Side-chain substitutions in a minibinder against a nuclear transport factor 2 family protein

The starting design was a 68-residue helical minibinder, modelled against a nuclear transport factor 2 family protein from Acetobacteraceae. Every structure and outcome described here was computed, and none was tested by experiment.

Target sequence: MASRDLTEATRARVHALYADYVRGDMAAVMGCMAEGIAWHSLGNHDAPWSGRWLGKQGVADYFAAVGRVCAVTGWEIERVIADGEWATVLGTLRVRFHADGSETTYAKVDILHLADGMLVEFREFYDTATMLRDLGRVNTASSDRATP

Starting binder sequence: SIAMIKKDKKTIVDALEKGKMSDEIKQFLKYLIYGIALEAKNAKDPKEKKELLKLLKEFKAYNKEANQ

In silico complex, binder last:
């Protein structure tokens, strides 16, 4: 595949992956994951989805950890910067917290490496300071309401 | 893990019983089913595998009920 064609294939695959994710097509999302995928959510060790998640099982556990706390209600892509097998996605994640129903957004940068059309590495960077503040708020509110 | 799956079961069953199966909780249930199926496929301990397959059957039934 010519280099320019590979870059456009990567860009198209990334757009499709994020669309699948937003509409909740779990089979399509997991179908993009390589068996040996490395999934990184670093710099936020207090969040239950923080750390490194290895393999398809690791990614499934990551999504379950997120799903226990909030629903993803949107992922607005501002820009996809693709070069060969690599892409960086800039944009905004929208979530709704289960505990109090509040909705908020986080600025995000995701870094993706696709080999043979499969995601072999994923790294997310987002506004972890705001997320940790929000996690502190919703955990306190949930605990207070559960204990009369 | 099986312990975590059992905690998730309580969340799903509670939502079903209260009629609070939002689209968001239905989405979470789909993630759980995929994860349990994969964990069962990869389990090496026969007792653990059997329990995971039982849980998988239960969660699939919750999903069927939620979409009725």
């Amino acid at each position: 595949m010519a280099s320019r064609d590979l870059t456009e294939a990567t860009r198209a695959r990334v757009h499709a992956l994020y669309a699948d994710y937003v509409r909740g097509d779990m089979a399509a999302v997991m179908g993009c994951m390589a068996e040996g995928i490395a999934w990184h959510s670093l710099g936020n060790h207090d969040a239950p989805w923080s750390g490194r998640w290895l393999g398809k099982q690791g990614v499934a556990d990551y999504f379950a950890a997120v799903g226990r706390v909030c629903a993803v209600t949107g992922w607005e892509i501002e820009r996809v910067i693709a070069d060969g097998e690599w892409a960086t996605v800039l944009g905004t994640l929208r979530v709704r917290f289960h505990a109090d129903g509040s909705e908020t957004t986080y600025a995000k940068v995701d870094i993706l490496h696709l080999a043979d059309g499969m995601l072999v590495e994923f790294r997310e960077f987002y506004d972890t300071a705001t997320m940790l503040r929000d996690l502190g708020r919703v955990n306190t509110a949930s605990s207070d309401r559960a204990t009369p | 893990s099986i312990a975590m799956i059992k905690k998730d079961k309580k969340t799903i069953v509670d939502a079903l019983e209260k009629g609070k199966m939002s689209d968001e909780i239905k989405q979470f249930l789909k993630y759980l089913i995929y994860g349990i199926a994969l964990e069962a496929k990869n389990a090496k301990d026969p007792k653990e595998k059997k329990e995971l397959l039982k849980l998988l059957k239960e969660f699939k039934a919750y999903n069927k009920e939620a979409n009725q």

The binder's second helix made most of the contacts. At one end, its Glu24 reached the target's strands at Ala71 and Arg96, while Gln27 lay against a loop at target Gly24. In the middle, binder Phe28, Tyr31 and Tyr34 covered a largely nonpolar surface of the target's helices. Farther along, binder Leu38 and Glu39 met target Gln57. From the first helix, Met4 and Asp8 both touched target Arg68, the aspartate through a salt bridge. Each variant was built on the best design so far, called the parent, and compared with it.

The first substitution, Y31L, replaced a tyrosine that rested on target Met26 and Phe63. The modelled interface improved, and this variant became the parent. Leu31 kept the contact with Phe63 and exchanged Met26 for Ala64, while binder Tyr34 also lost touch with Met26. A compact hydrocarbon side chain may have settled more easily on this nonpolar patch, at least in this version of the binder.

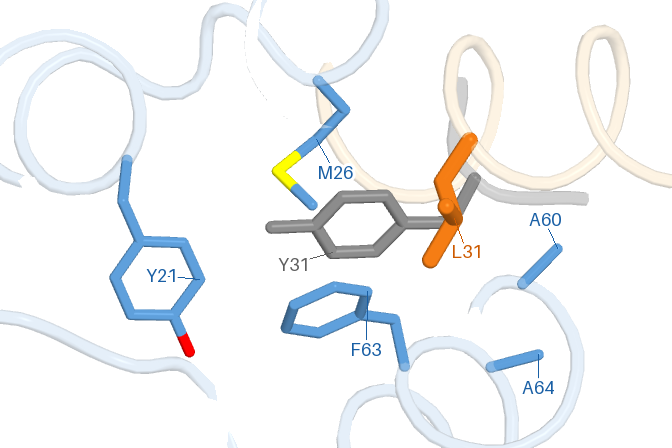
Y31L near target Met26, Phe63 and Ala64, with the old side chain in gray, the new one in orange and target residues in blue. Here and below, any dashes link polar atoms that lie close in one sampled model; the text counts only contacts that most of the models share.

E24M changed the glutamate that lay on target Ala71 and formed a salt bridge with Arg96. The variant ranked lower and could not be placed reliably on the target. Methionine has a similar reach but no charge, so the missing partner for the arginine was a likely cause.

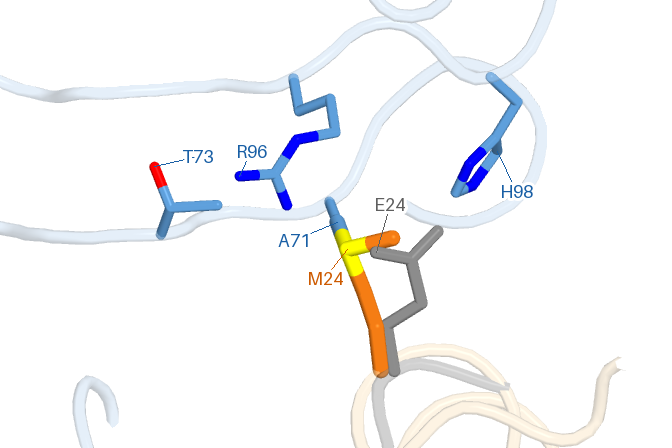
E24M beside target Ala71, Thr73, Arg96 and His98.

E24N put a shorter, polar side chain at the same site by target Ala71 and Arg96. It was predicted to destabilize the complex severely, and no dependable binding mode emerged. An amide can form hydrogen bonds but not a salt bridge, which suggested that polarity alone was insufficient here.

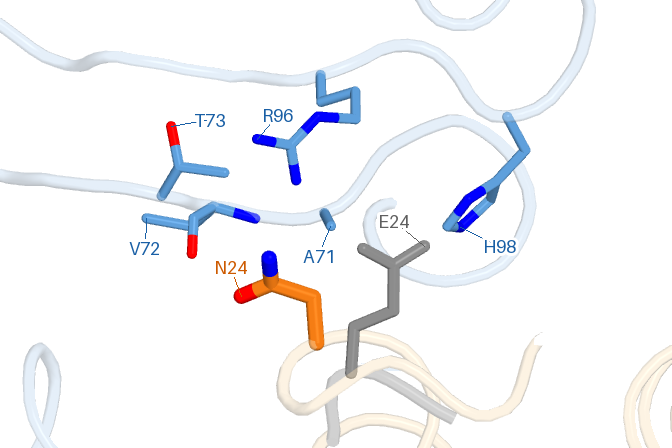
E24N among target Ala71, Val72, Thr73, Arg96 and His98.

L38Y exchanged a leucine that leaned on target Lys56 and Gln57. The result ranked far worse, with the binder's position left uncertain. Leucine can pack against the methylene groups of these long polar residues, and a rigid ring may have suited that surface poorly.

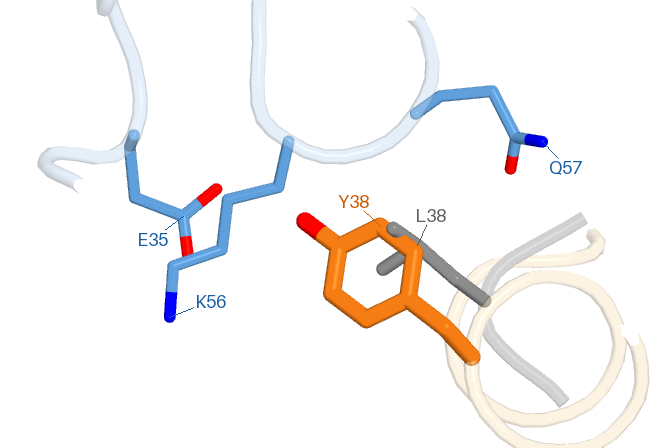
L38Y near target Glu35, Lys56 and Gln57.

M4Y+L38H altered both the methionine against target Arg68 and the leucine against Lys56 and Gln57. The modelled interface deteriorated sharply, leaving no trustworthy arrangement to inspect. Histidine might have shared tyrosine's difficulty at position 38, but either substitution could have been responsible.

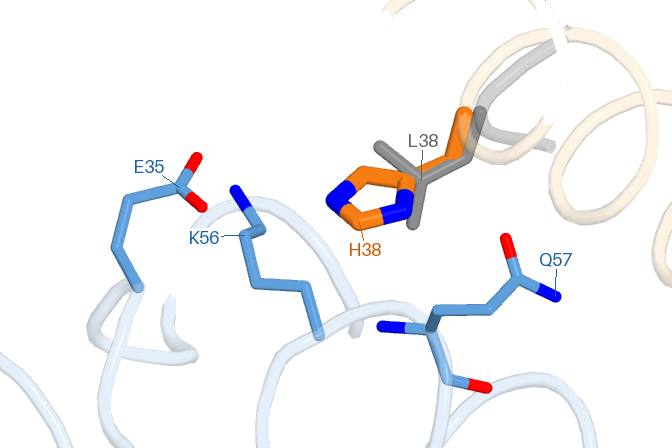
L38H with target Glu35, Lys56 and Gln57.

In F28Y+E39K, the outgoing phenylalanine had lain across target Ala64, Gly67 and Arg68, and the glutamate had a backbone hydrogen bond with Gln57. The pair was predicted to be harmful, and its docking was uncertain. A hydroxyl added to a closely packed ring and a reversed charge were both plausible liabilities, and their effects could not be separated.

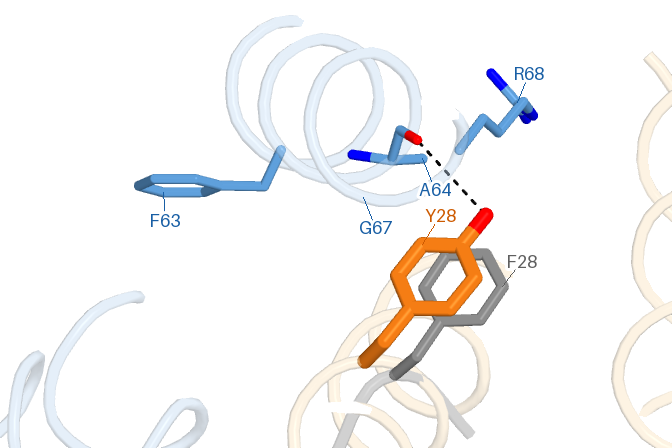
F28Y against target Phe63, Ala64, Gly67 and Arg68.

E24I introduced a branched hydrocarbon in place of the glutamate touching target Ala71 and Arg96. This variant ranked much lower and gave no reliable complex. Like methionine and asparagine, isoleucine offered the arginine no negative charge, which strengthened the case that the salt bridge mattered.

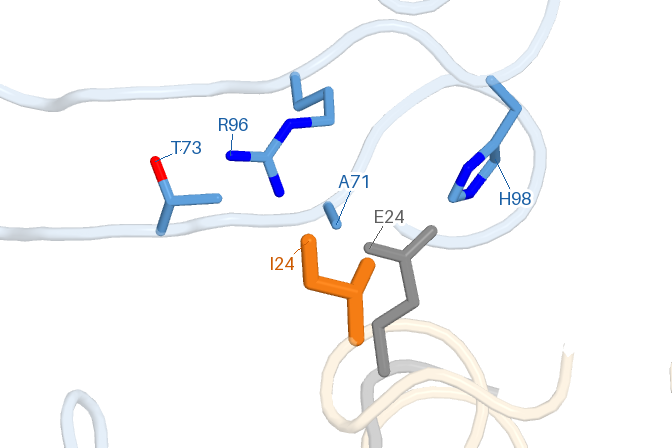
E24I next to target Ala71, Thr73, Arg96 and His98.

N42F enlarged an asparagine that only grazed target Gln57. It was predicted to be very harmful, and the binder found no convincing placement. So faint an original contact did not explain the loss, although a large hydrophobic ring may have fitted badly at this polar edge.

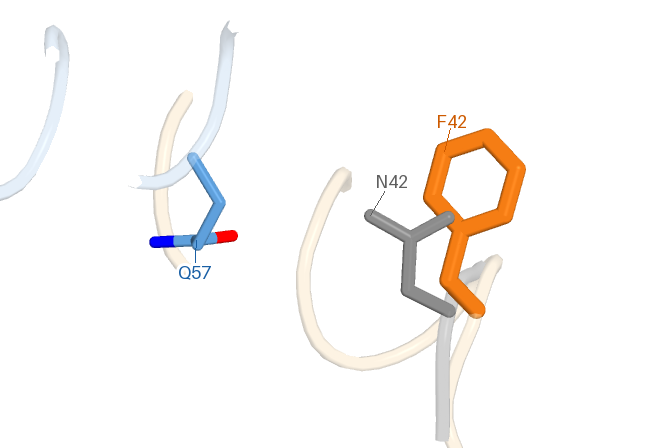
N42F beside target Gln57.

M4P+L38K again replaced the methionine on target Arg68 and the leucine on Lys56 and Gln57. The combination was predicted to destabilize the complex greatly, and its geometry remained unresolved. Proline can disturb a helix, and the new lysine would have brought a positive charge near target Lys56. Either could have contributed.

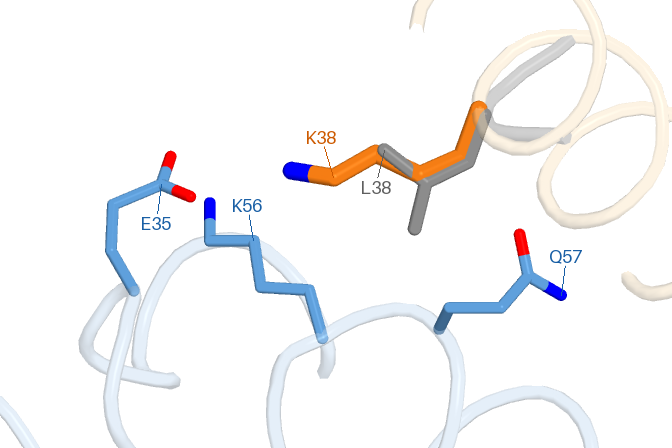
L38K near target Glu35, Lys56 and Gln57, with the variant laid onto the earlier design's pose.

Y34M+E39D changed the tyrosine resting on target Met30 and shortened the glutamate at Gln57. The variant ranked far below the parent, with no credible pose. Aspartate preserves the charge but favors helices less than glutamate, while methionine packs differently from a ring. Neither substitution was tested alone, so the cause stayed open.

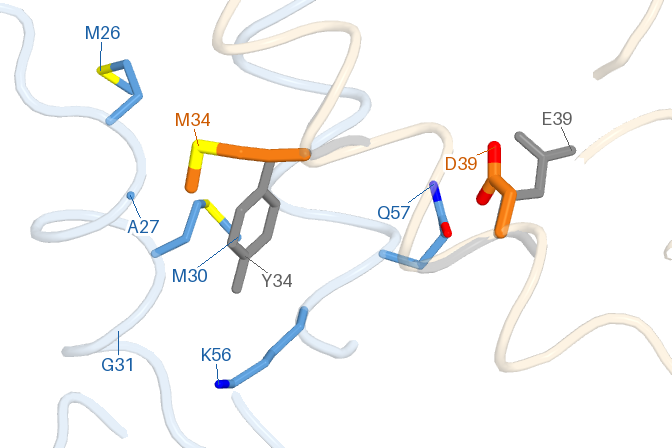
Y34M+E39D near target Met26, Met30, Lys56 and Gln57, with the variant superimposed on the earlier design's pose.

E17K reversed the charge of a first-helix residue with no consistent target contact. It was predicted to be harmless, ranking about level with the parent, and was not carried forward. The lysine also stayed clear of the target, which probably explained the indifference.

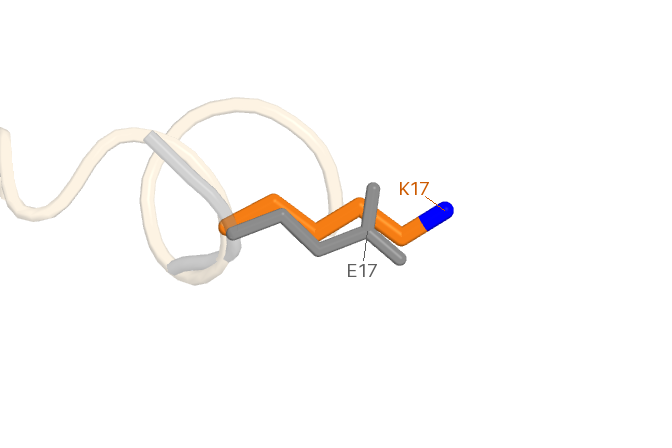
E17K, with no target residue close enough to be drawn.

E24D removed one methylene group from the glutamate that met target Ala71 and Arg96. The modelled interface improved greatly, and the variant became the parent, now carrying Y31L+E24D. Asp24 kept both the packing on Ala71 and the salt bridge with Arg96, so the contacts alone did not account for the gain. A shorter, less flexible side chain may have held the charge in a better position.

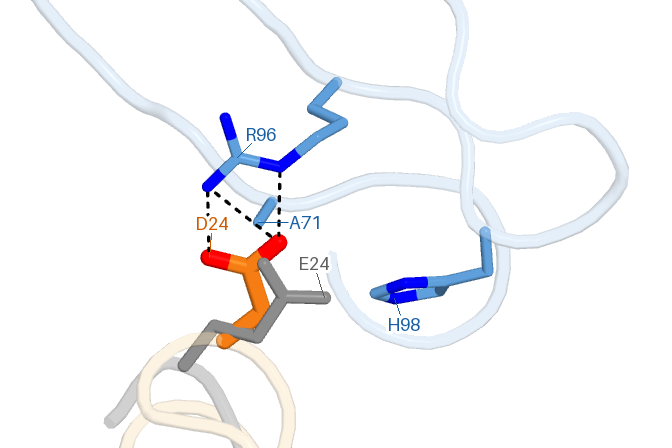
E24D with target Ala71, Arg96 and His98.

I25N replaced the neighboring isoleucine, which made only marginal contact with target His98. The variant ranked much worse. Asn25 had no lasting contact with the target, but that small change hardly explained so large a drop. The isoleucine may have supported the binder's own hydrophobic packing, a role for which asparagine is poorly suited.

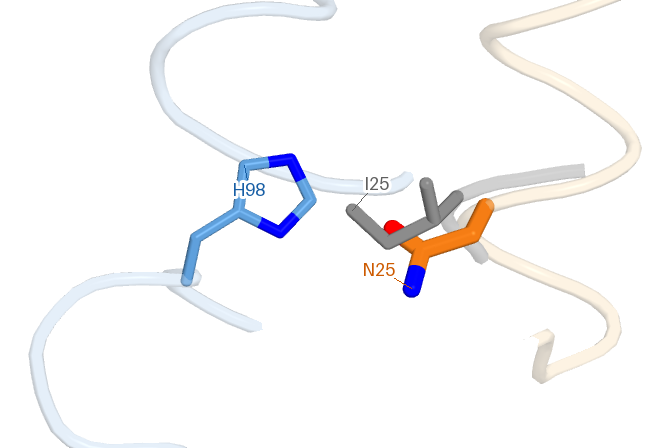
I25N near target His98.

M4Q+L31Y exchanged the methionine on target Arg68 and restored tyrosine in place of the leucine, which by then touched Met26 and Phe63. The pair was predicted to stabilize the complex and was adopted. Gln4 still lay against Arg68, Tyr31 added Gly67 to the leucine's contacts, and binder Gln27 gained packing on Ala71. Because leucine had ranked above tyrosine earlier, the preference at position 31 may have depended on the surrounding sequence, now including Asp24. The gain could equally have come from Gln4.

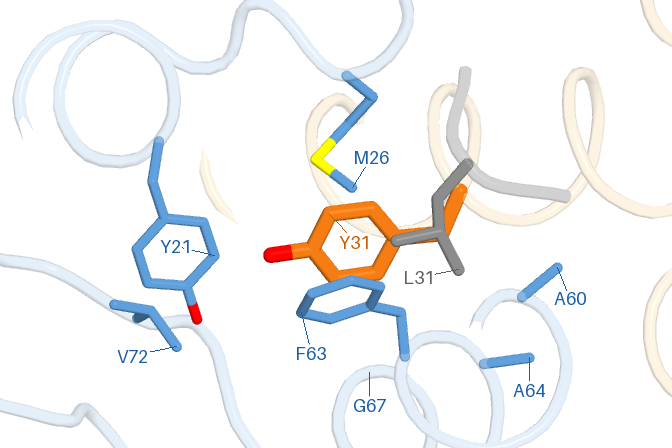
L31Y among target Tyr21, Met26, Phe63, Ala64 and Gly67.

F28W enlarged the ring lying on target Gly67 and Arg68. The modelled interface deteriorated markedly. Trp28 kept those contacts and added a hydrogen bond to the backbone of Ala64, and binder Tyr34 regained Met26. However, binder Asp24 lost its packing on Arg96, and Gln27 lost both its packing on Ala71 and a hydrogen bond to the backbone of Val72. The larger ring seemed to shift the helix away from the target's strands, at a cost that outweighed the local gain.

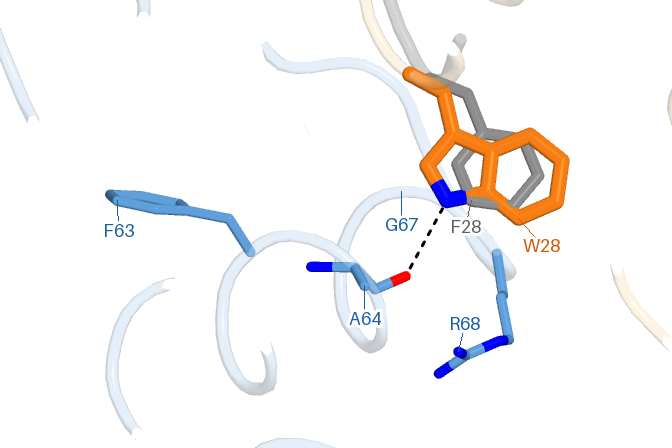
F28W over target Phe63, Ala64, Gly67 and Arg68.

D24G removed the side chain that packed on target Ala71 and Arg96 and paired with the arginine's charge. It was predicted to be strongly destabilizing. The binder's new glycine only brushed Ala71 and His98, and its Gln27 lost Ala71, although Tyr34 picked up Met26. The absent salt bridge was again the likeliest reason, perhaps compounded by glycine's tendency to loosen a helix.

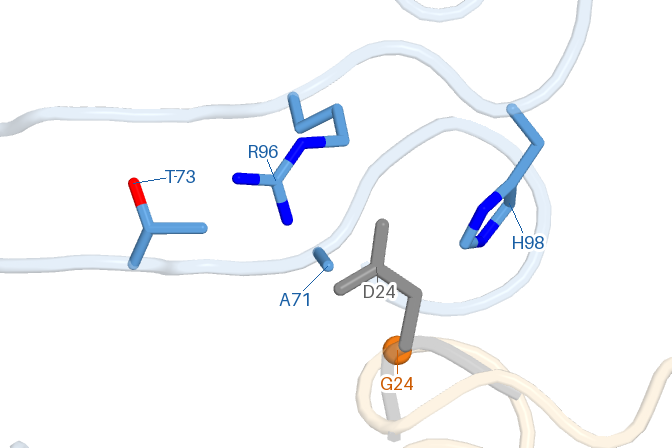
D24G beside target Ala71, Thr73, Arg96 and His98.

K30R+Y34A changed a lysine that just reached target Gly24 and a tyrosine then resting on target Ala27 and Met30. This variant ranked higher and became the parent. Arg30 packed against target Gly24 and hydrogen bonded to its backbone, whereas Ala34 only skimmed target Met26 and Met30. Binder Tyr31 gained packing and a hydrogen bond with target Tyr21, while Asp24 lost its packing on Arg96 but kept the salt bridge, and Ile25 lost packing on His98. Arginine suits an exposed loop carbonyl, and the small alanine may have let the helix settle closer, but neither could be credited alone.

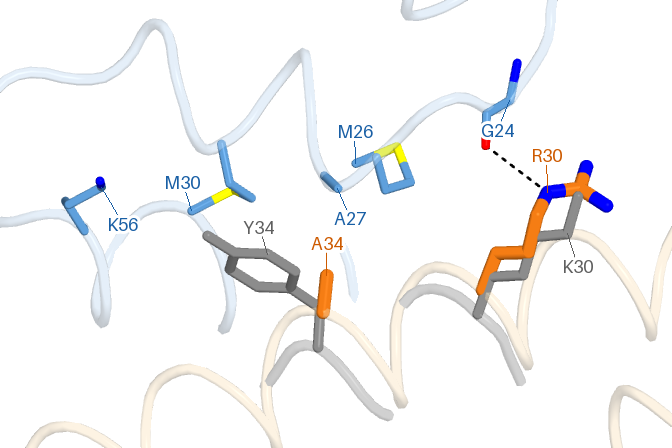
K30R+Y34A near target Gly24, Met26, Ala27, Met30 and Lys56.

I25L+Y31W altered the isoleucine at the fringe of target His98 and the tyrosine that hydrogen bonded to Tyr21 and packed on Tyr21, Met26, Phe63 and Gly67. The variant ranked lower. Trp31 extended the packing to Val66 and Val72 but lost the hydrogen bond. Leu25 made no persistent target contact, and binder Arg30 no longer packed on target Gly24. Broader coverage may not have repaid those losses, though the leucine could also have been the cause.

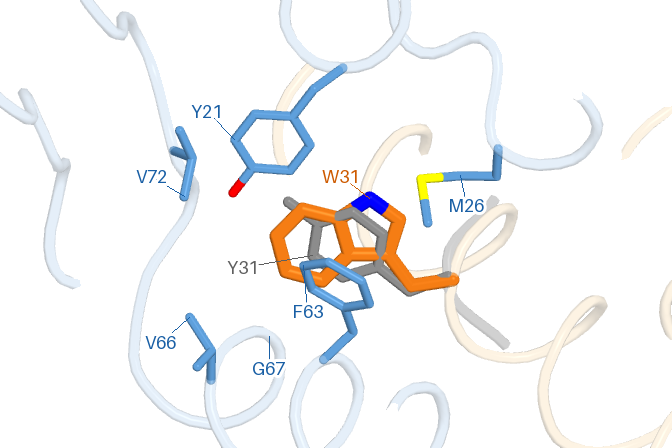
Y31W surrounded by target Tyr21, Met26, Phe63, Val66, Gly67 and Val72.

D24M+R30M replaced the aspartate engaging target Ala71 and Arg96 and the arginine bonded to the backbone of target Gly24. The pair was predicted to be highly harmful. Binder Met24 spread over Ala71, Arg96, Phe97 and His98 without a salt bridge, and binder Met30 made only glancing contact with target Gly24 and Met26. Nonpolar packing apparently could not replace the polar interactions. Their separate shares were unknown, although methionine at position 24 had already ranked lower on its own.

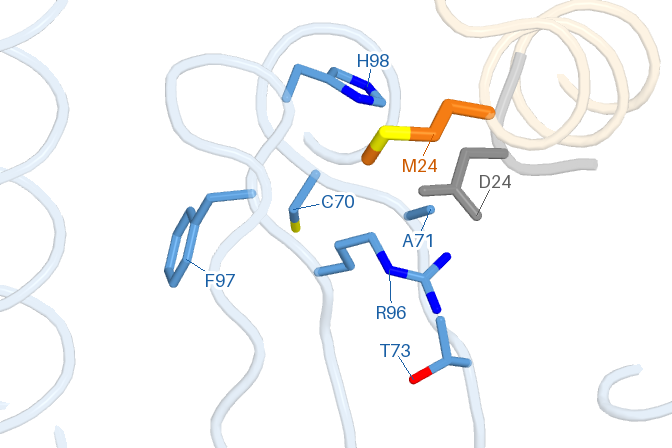
D24M among target Ala71, Thr73, Arg96, Phe97 and His98.

The best design overall was the parent produced by K30R+Y34A. It differed from the start by M4Q+E24D+K30R+Y34A, position 31 having returned to tyrosine. It ranked far better than the starting design, and its interface was predicted with confidence.

Final binder sequence: SIAQIKKDKKTIVDALEKGKMSDDIKQFLRYLIAGIALEAKNAKDPKEKKELLKLLKEFKAYNKEANQ

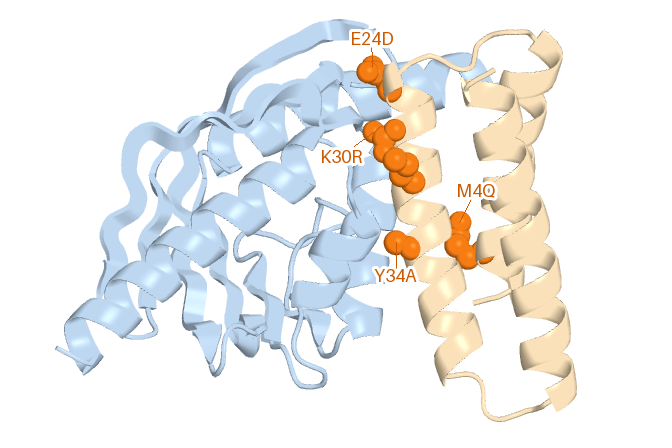
The whole final complex, with the target in pale blue, the binder in pale orange and the side chains that differ from the start as orange spheres.

For this target, the predictions most clearly favored a negative charge at binder position 24, facing target Arg96, with aspartate well ahead of glutamate. In the middle of the interface they favored phenylalanine at 28, over target Gly67 and Arg68, and a side chain with a nonpolar surface at 31, on Met26 and Phe63. Leucine served there early, while tyrosine in the final design also hydrogen bonded to Tyr21. Arginine at 30, bonded to the backbone of target Gly24, was favored jointly with alanine at 34, as glutamine at 4 was with tyrosine at 31.

The predictions also favored keeping binder Ile25 and Asn42, despite their slight contacts, and Leu38 against target Lys56 and Gln57. Glu39 at target Gln57 was only ever replaced in pairs, which ranked lower, and it remained close to the like charge of target Asp61. Binder Asp8, paired with target Arg68, and Gln27, bonded to the backbone of Val72, supported the modelled interface but were never varied. The changes to avoid, by these predictions, were an uncharged residue at 24, tryptophan at 28, asparagine at 25 and bulky rings at 38 or 42. Extra packing was not favored in variants that also gave up a salt bridge or an established hydrogen bond.